The starting design is a nanobody that sits across a helical face of an HPt domain-containing protein from Dubosiella newyorkensis, touching it with all three CDR loops and part of the framework.

Target sequence: MYTLKDCFKELGGSYEEVRKRLPSDKMIVKFLKKFIDDPSFASLQEAIQNKDREQAFLAAHTLKGVCQNLGMHDLYMQANQLSDLLRHEWDEQGVLVFEETVPVYERAIQAIEKI

Starting nanobody: QVQLQESGGGLVQAGGSLRLSCAASGGDFEILEMAWFRQAPGKAREFAAGIYVFLDLPDYEDSVKGRFTISRDNAKNTMYLQMNSLKPEDTAVYYCAAIIKEYIRSTGKYKYYLYWGKGTQVTVSS

Predicted structure:
């Protein structure tokens, strides 16, 4: 029996905090399932591959905002770090942080798929 | 092809206000995020404010927080930047930017493009 609390534990977040923003479990599930189709991660990956700093920053900023609002704290931390690193200039460390972000993203998707 | 058109720039006294608009048009596209960047003379273009379309979430650089407000009209694919309490250091060309998702028929994949407007000049006099 896999609950929303179990899911948020795997996401590194808090079910209780998300419930303050989203008024029902049905709403929370709806938005988490929509995240599976959210293109911000794919946009970020493409921008990193192309060394497009401005697109990478903007995509990371987007992913950060989504994760913060949906309680995906572990992924939020990765997106926030990328956003900070790429805000003003290209930093090759952003490539390394993105590579670390991939498994965090995959874990988030797998956790959401179980609900 | 997607086009972004800025308007609303101009000359204003310090302490004054301006409202910028950016309208997206052309083609069949999905906008993922819209943002304002600005480029002061002799400086790199830098992020000022942005809004993620899915959740309607704004974000601001520290230098503009509390003075600038970003908003969108979803029905019109138009973004606005309300700029209050303007300072001479806000003088810059302001560019609208958008990340657009586009389906590429020849590859069968989606591709993401960063599109830029042509910019609108904001000049804040002392």
């Amino acid at each position: 029996m896999y609950t929303l609390k179990d899911c948020f534990k795997e996401l590194g977040g808090s079910y209780e905090e998300v419930r303050k923003r989203l008024p029902s479990d049905k709403m929370i599930v709806k938005f988490l399932k929509k995240f599976i189709d959210d293109p911000s991660f794919a946009s970020l990956q493409e921008a990193i591959q192309n060394k497009d700093r401005e697109q990478a920053f903007l995509a990371a900023h987007t992913l950060k905002g989504v994760c913060q609002n949906l309680g995906m704290h572990d992924l939020y931390m990765q997106a926030n770090q990328l956003s900070d690193l790429l805000r003003h200039e290209w930093d090759e460390q952003g490539v390394l942080v993105f590579e670390e972000t991939v498994p965090v993203y995959e874990r988030a998707i797998q956790a959401i798929e179980k609900i | 092809q997607v086009q972004l058109q800025e308007s609303g720039g101009g000359l204003v006294q310090a302490g004054g206000s301006l409202r910028l608009s950016c309208a997206a048009s052309g083609g069949d596209f999905e906008i993922l995020e819209m943002a304002w960047f600005r480029q002061a003379p002799g400086k790199a273009r830098e992020f000022a404010a942005g809004i993620y379309v899915f959740l309607d979430l704004p974000d601001y650089e520290d230098s503009v927080k509390g003075r600038f407000t970003i908003s969108r009209d979803n029905a019109k694919n138009t973004m606005y930047l309300q700029m209050n309490s303007l300072k001479p250091e806000d003088t810059a060309v302001y560019y609208c930017a958008a990340i657009i998702k586009e389906y590429i028929r020849s590859t069968g994949k989606y591709k993401y493009y960063l599109y830029w407007g042509k910019g609108t000049q904001v000049t804040v006099s002392s």

Residues are numbered sequentially along each chain, without an antibody scheme. The nanobody's A35, F47 and I99 gather around target L58, while its E33, Y52 and D59 hydrogen-bond to target T62, D38 and H61, respectively. In CDR3, Y112 lies along the target from P39 to E46, and L114 rests on target E54 and Q55. All structures and changes in binding here come from computation, not experiment.

Each candidate makes one or more swaps in the parent, the best nanobody so far.

Problem: What do E33S in CDR1 and F54D in CDR2 do?

Solution: The candidate scores below the parent and has no reliable pose. The old glutamate hydrogen-bonds to target T62, and the phenylalanine lies against target F31 and K34. Serine may be too short for that bond, and aspartate puts a charge where a nonpolar ring sat.

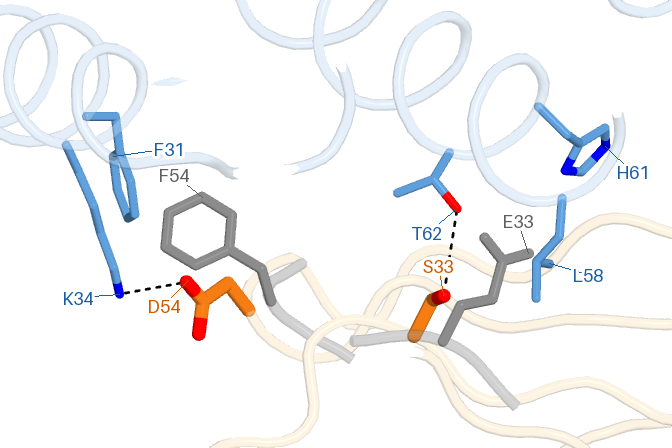
F54D and E33S near target F31, K34 and T62, with old side chains gray, new ones orange and target residues blue. These views use one predicted model apiece and draw its polar contacts as dashes; the discussion ignores those that don't recur across predictions.

Problem: How about Y52W in CDR2, with K111Y and Y112L in CDR3?

Solution: This also scores below the parent, and its placement is uncertain. The parent's K111 only grazes target E46, so the substantial contacts at stake belong to the tyrosines. Tryptophan lacks the hydroxyl that Y52 can offer target D38, and leucine probably covers less of the target helix than Y112.

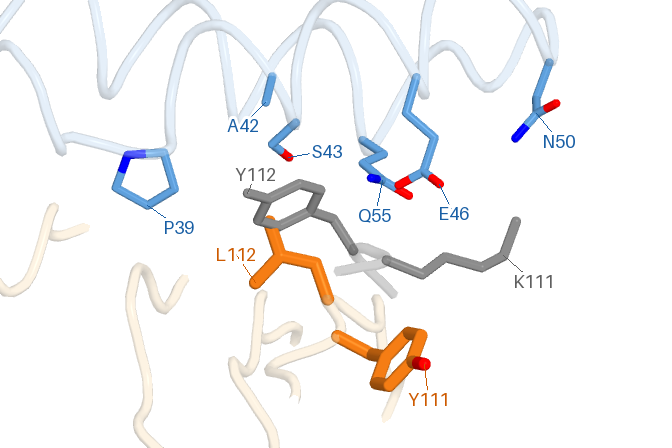
Y112L and K111Y, laid onto the parent's pose, near target P39, A42, S43 and E46.

Problem: What happens with Y113K alone, in CDR3?

Solution: It scores above the parent and takes its place. Tyrosine and lysine both just brush target Q55, so contacts do not explain the gain. A positive charge may suit a region that includes the target's acidic E46 and E54.

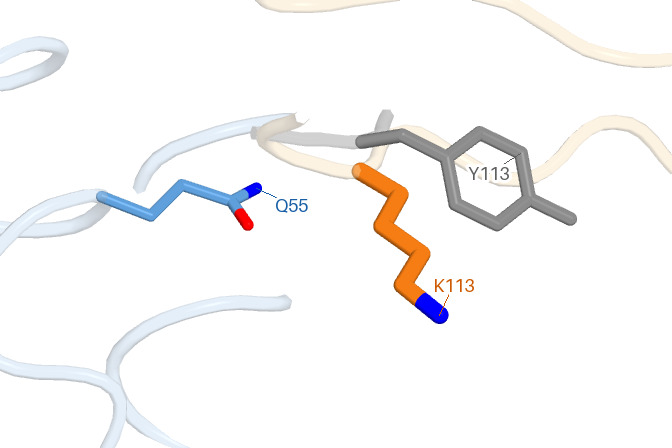
Y113K beside target Q55.

Problem: Where do L57Y in CDR2 and Y112F in CDR3 land?

Solution: They score below the parent. The new Y57 keeps target N69 but trades V66 for G65, perhaps a poorer fit than leucine against valine. F112 preserves the packing on target P39, A42 and S43, but loses the hydrogen bond with the backbone of target Q55, as expected without a hydroxyl. Either change could be responsible.

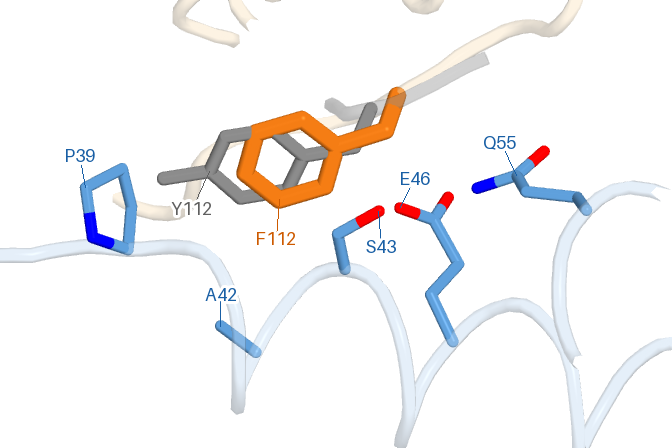
Y112F among target P39, A42, S43, E46 and Q55.

Problem: What comes of L32M in CDR1, with Y52K and L57I in CDR2?

Solution: The trio scores below the parent. M32 still meets target P39, while I57 keeps target N69 but loses V66. K52 forms a salt bridge with target D38, yet gives up the ring's packing on target D38, P39 and S40. Farther away, the nanobody's Y112 loses its backbone hydrogen bonds with target E46 and Q55. These losses may outweigh the new charge pair.

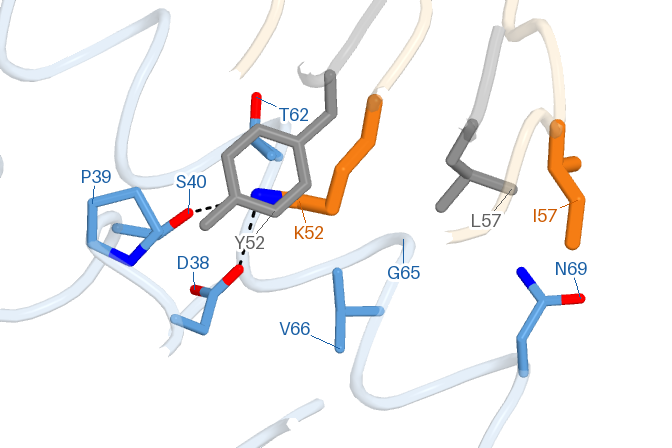
Y52K and L57I with target D38, S40, V66 and N69.

Problem: How do A35I in CDR1 and Y112L in CDR3 fare?

Solution: The result scores below the parent. Alanine fits against target L58, whereas the larger isoleucine hardly touches it. L112 packs against target P39, S43 and A59 without tyrosine's hydrogen bonds. The pose shifts, and the nanobody's L32 and E33 lose their packing, possibly because extra bulk at position 35 pushes CDR1 away.

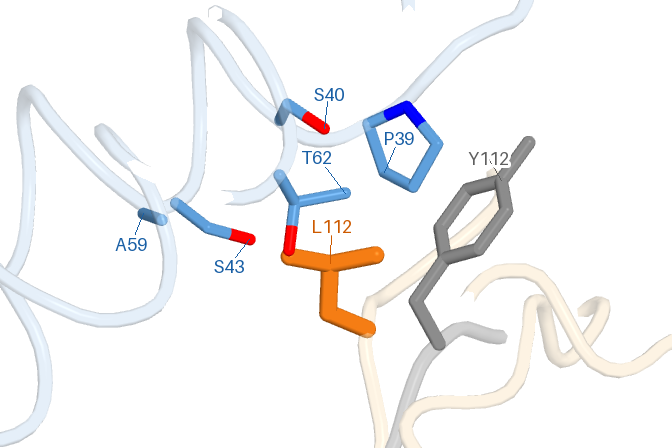
Y112L near target P39, S43 and A59, with the parent laid onto the new pose.

Problem: What about L32I in CDR1, with Y110K and K111R in CDR3?

Solution: This candidate scores above the parent, and all three swaps carry forward. I32 keeps leucine's contact with target P39. K110 skims target E46, where tyrosine had no stable contact, and R111 skims it as lysine did. The nanobody's own E46 also gains a hydrogen bond to target H88. Added positive charge near a glutamate may help, but no swap can be credited separately.

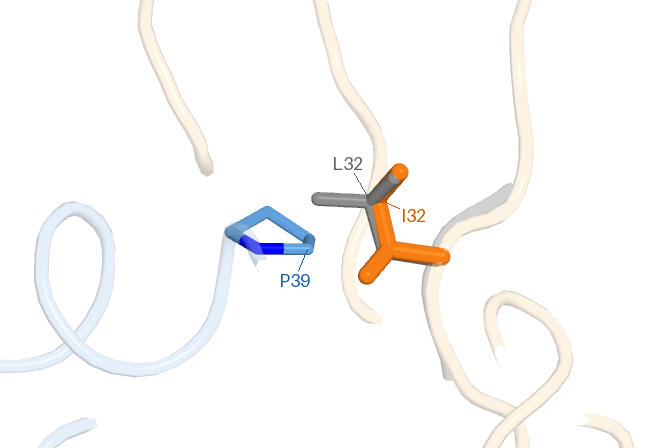
L32I next to target P39.

Problem: Does K109R in CDR3 change anything?

Solution: It scores about level with the parent, which stays. Neither side chain has a lasting contact with the target, and the charge is conserved. The nanobody's F37 loses its packing on target L58, with little apparent effect.

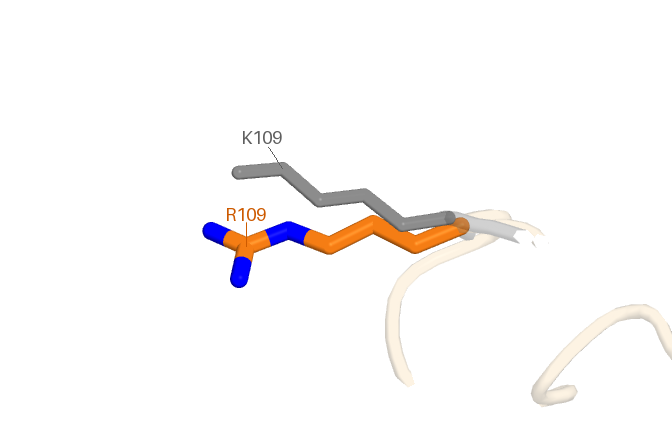
K109R, with no target residue close enough to draw.

Problem: What is the effect of F54L and L57I, both in CDR2?

Solution: Together they score below the parent. F54 spreads over target K34, D37, D38 and P39, while leucine only grazes K34 and D38. I57 packs against target N69, replacing a faint contact with V66, and the nanobody's Y52 loses target P39. Losing the broad ring at position 54 is a plausible cost.

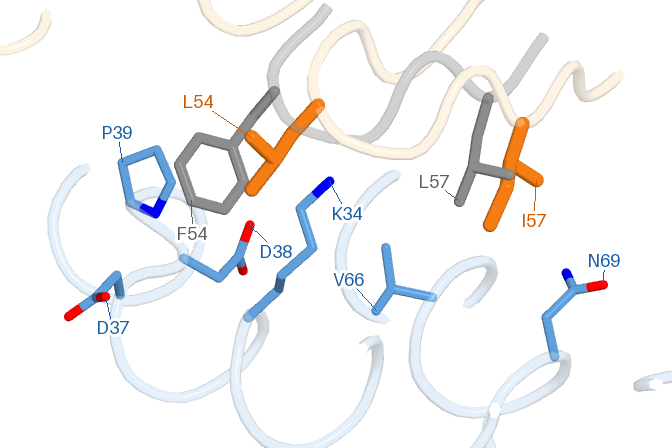
F54L and L57I near target K34, D37, D38, P39, V66 and N69.

Problem: What if E33A in CDR1 accompanies F54L and L57I?

Solution: Now the candidate scores far below the parent. Alanine cannot make glutamate's hydrogen bond to target T62, and position 33 loses target L58, as do framework residues F37 and F47. L54 does pack on target K34 and D38, and I57 on target N69. Only E33A separates this from the previous candidate, suggesting that the glutamate helps seat the nanobody.

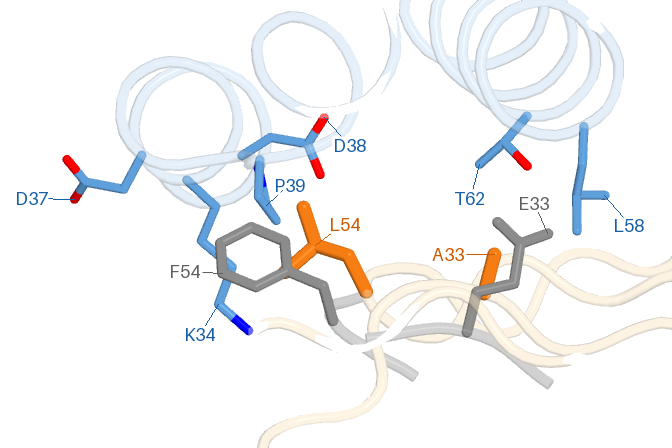
F54L and E33A with target K34, D38, L58 and T62.

Problem: How does Y52N in CDR2 combine with I99H and L114H in CDR3?

Solution: The combination scores far below the parent, with no trustworthy pose. In the parent, Y52 bonds to target D38, I99 meets target L58, and L114 lies on target E54 and Q55. Polar histidine rings may replace that aliphatic packing poorly, though the three effects cannot be separated.

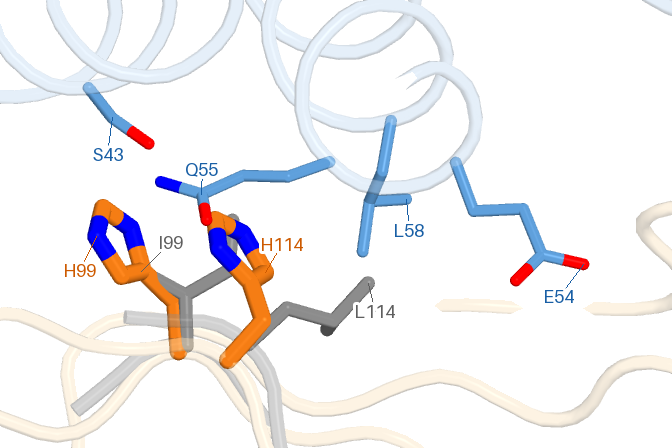
L114H and I99H, laid onto the parent's pose, near target E54, Q55 and L58.

Problem: What follows from F54W in CDR2, with K110R and L114S in CDR3?

Solution: This one scores far below the parent and cannot be placed with confidence. Position 110, at the fringe near target E46, keeps its charge. The likelier causes are tryptophan crowding the target around K34 and D38, or serine failing to cover target E54 and Q55 as leucine does.

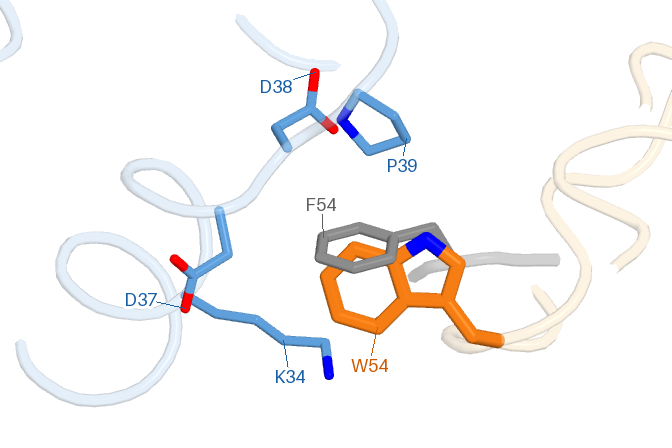
F54W, laid onto the parent's pose, beside target K34, D37, D38 and P39.

Problem: And F54R in CDR2, with Y112Q and L114T in CDR3?

Solution: These score far below the parent too, leaving the pose unresolved. The old side chains pack against three stretches of the target, around K34, A42 and Q55. All the replacements are more polar, so they probably sacrifice much of that nonpolar contact.

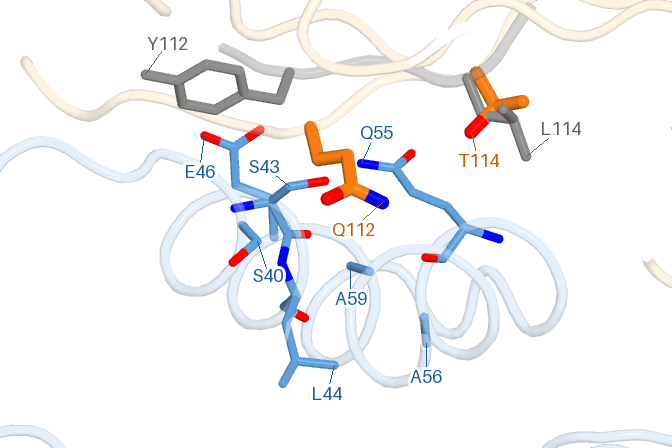
Y112Q and L114T, laid onto the parent's pose, near target S43, E46, Q55 and A59.

Problem: What does K101R do in CDR3?

Solution: Candidate and parent score about the same, so the swap is left behind. Lysine makes no consistent contact, and arginine just reaches target P39. The same charge with so light a touch seems to add little.

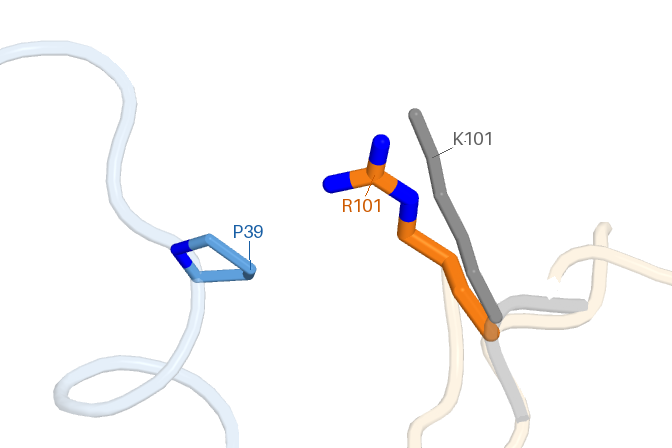
K101R near target P39.

Problem: Where do F54Y and D59E in CDR2, plus L114Y in CDR3, lead?

Solution: They score far below the parent, and no dependable pose emerges. Each side chain grows: position 54 adds a hydroxyl near target D37 and D38, position 59 lengthens the acid that bonds to target H61, and position 114 brings a ring to target E54 and Q55. Any of them might spoil a close fit.

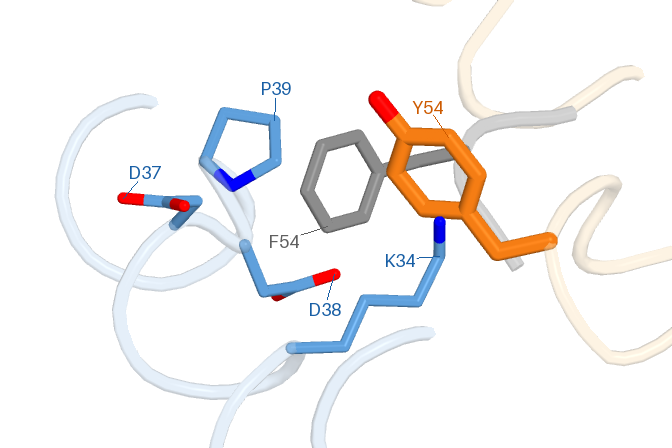
F54Y with target K34, D37, D38 and P39.

Problem: How does the nanobody respond to D59I in CDR2 and L114G in CDR3?

Solution: It scores far below the parent, again with uncertain placement. Isoleucine's side chain cannot hydrogen-bond to target H61. Glycine removes leucine's packing on target E54 and Q55, and its flexibility may unsettle the backbone hydrogen bond there.

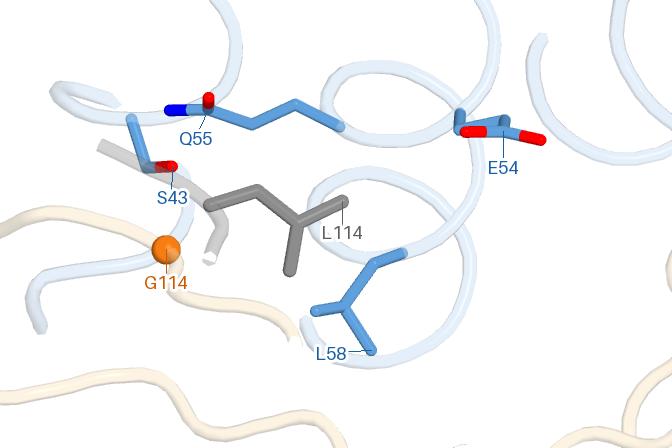
L114G near target S43, E54, Q55 and L58.

Problem: What happens when Y52N and L57I are paired in CDR2?

Solution: The pair scores far above the parent and is kept. N52 retains the hydrogen bond to target D38 and the contact with V66, while shedding the ring's other packing. I57 lies against target V66, N69 and L70, where leucine only brushed V66. The nanobody's L55 gains target F35 and D38, and its I99 gains target Q55, although its E33 loses target L58 and its E46 loses the bond to target H88.

Both swaps appear earlier in lower-scoring candidates, with different partners. The smaller asparagine may let CDR2 settle closer, bringing L55 and I57 onto the target's hydrophobic residues, but neither swap is tested alone.

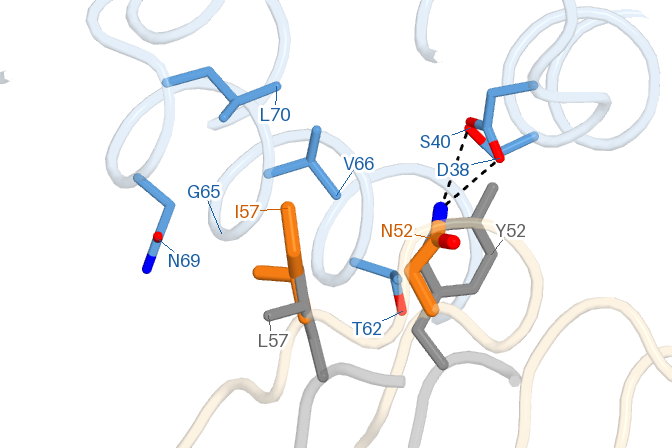
Y52N and L57I among target D38, T62, V66, N69 and L70.

That candidate is the best overall. It carries L32I, Y52N, L57I, Y110K, K111R and Y113K, scores far above the starting design, and has a confidently predicted interface.

Final nanobody: QVQLQESGGGLVQAGGSLRLSCAASGGDFEIIEMAWFRQAPGKAREFAAGINVFLDIPDYEDSVKGRFTISRDNAKNTMYLQMNSLKPEDTAVYYCAAIIKEYIRSTGKKRYKLYWGKGTQVTVSS

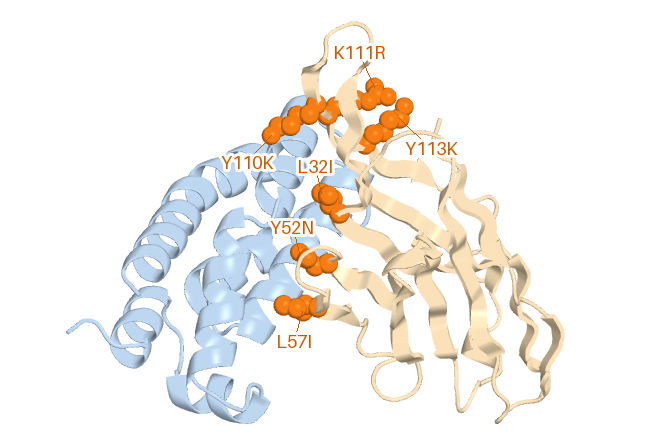
The whole final complex, with the target pale blue, the nanobody pale orange and side chains that differ from the start as orange spheres.

For this target, the predictions favor a CDR2 that pairs a small hydrogen-bonding residue at 52, facing target D38, with aliphatic residues at 55 and 57 against target F35, V66 and L70. They favor keeping phenylalanine at 54, tyrosine at 112 for its ring and hydroxyl, and leucine at 114. Every candidate replacing one of those three scores lower, though always with other swaps present.

Around target L58, the favored binder offers a small A35 and nonpolar F37, F47 and I99. Its acidic E33 and D59 supply hydrogen bonds to target T62 and H61, and its R45 and E61 form salt bridges with target E54 and R87. Positive charge appears welcome at the edge of CDR3, most clearly at 113, while exchanging lysine for arginine at 101 or 109 makes little difference. The predictions argue against shortening the binder's E33 and, less directly, against enlarging A35, replacing D59, or making several packing residues polar at once.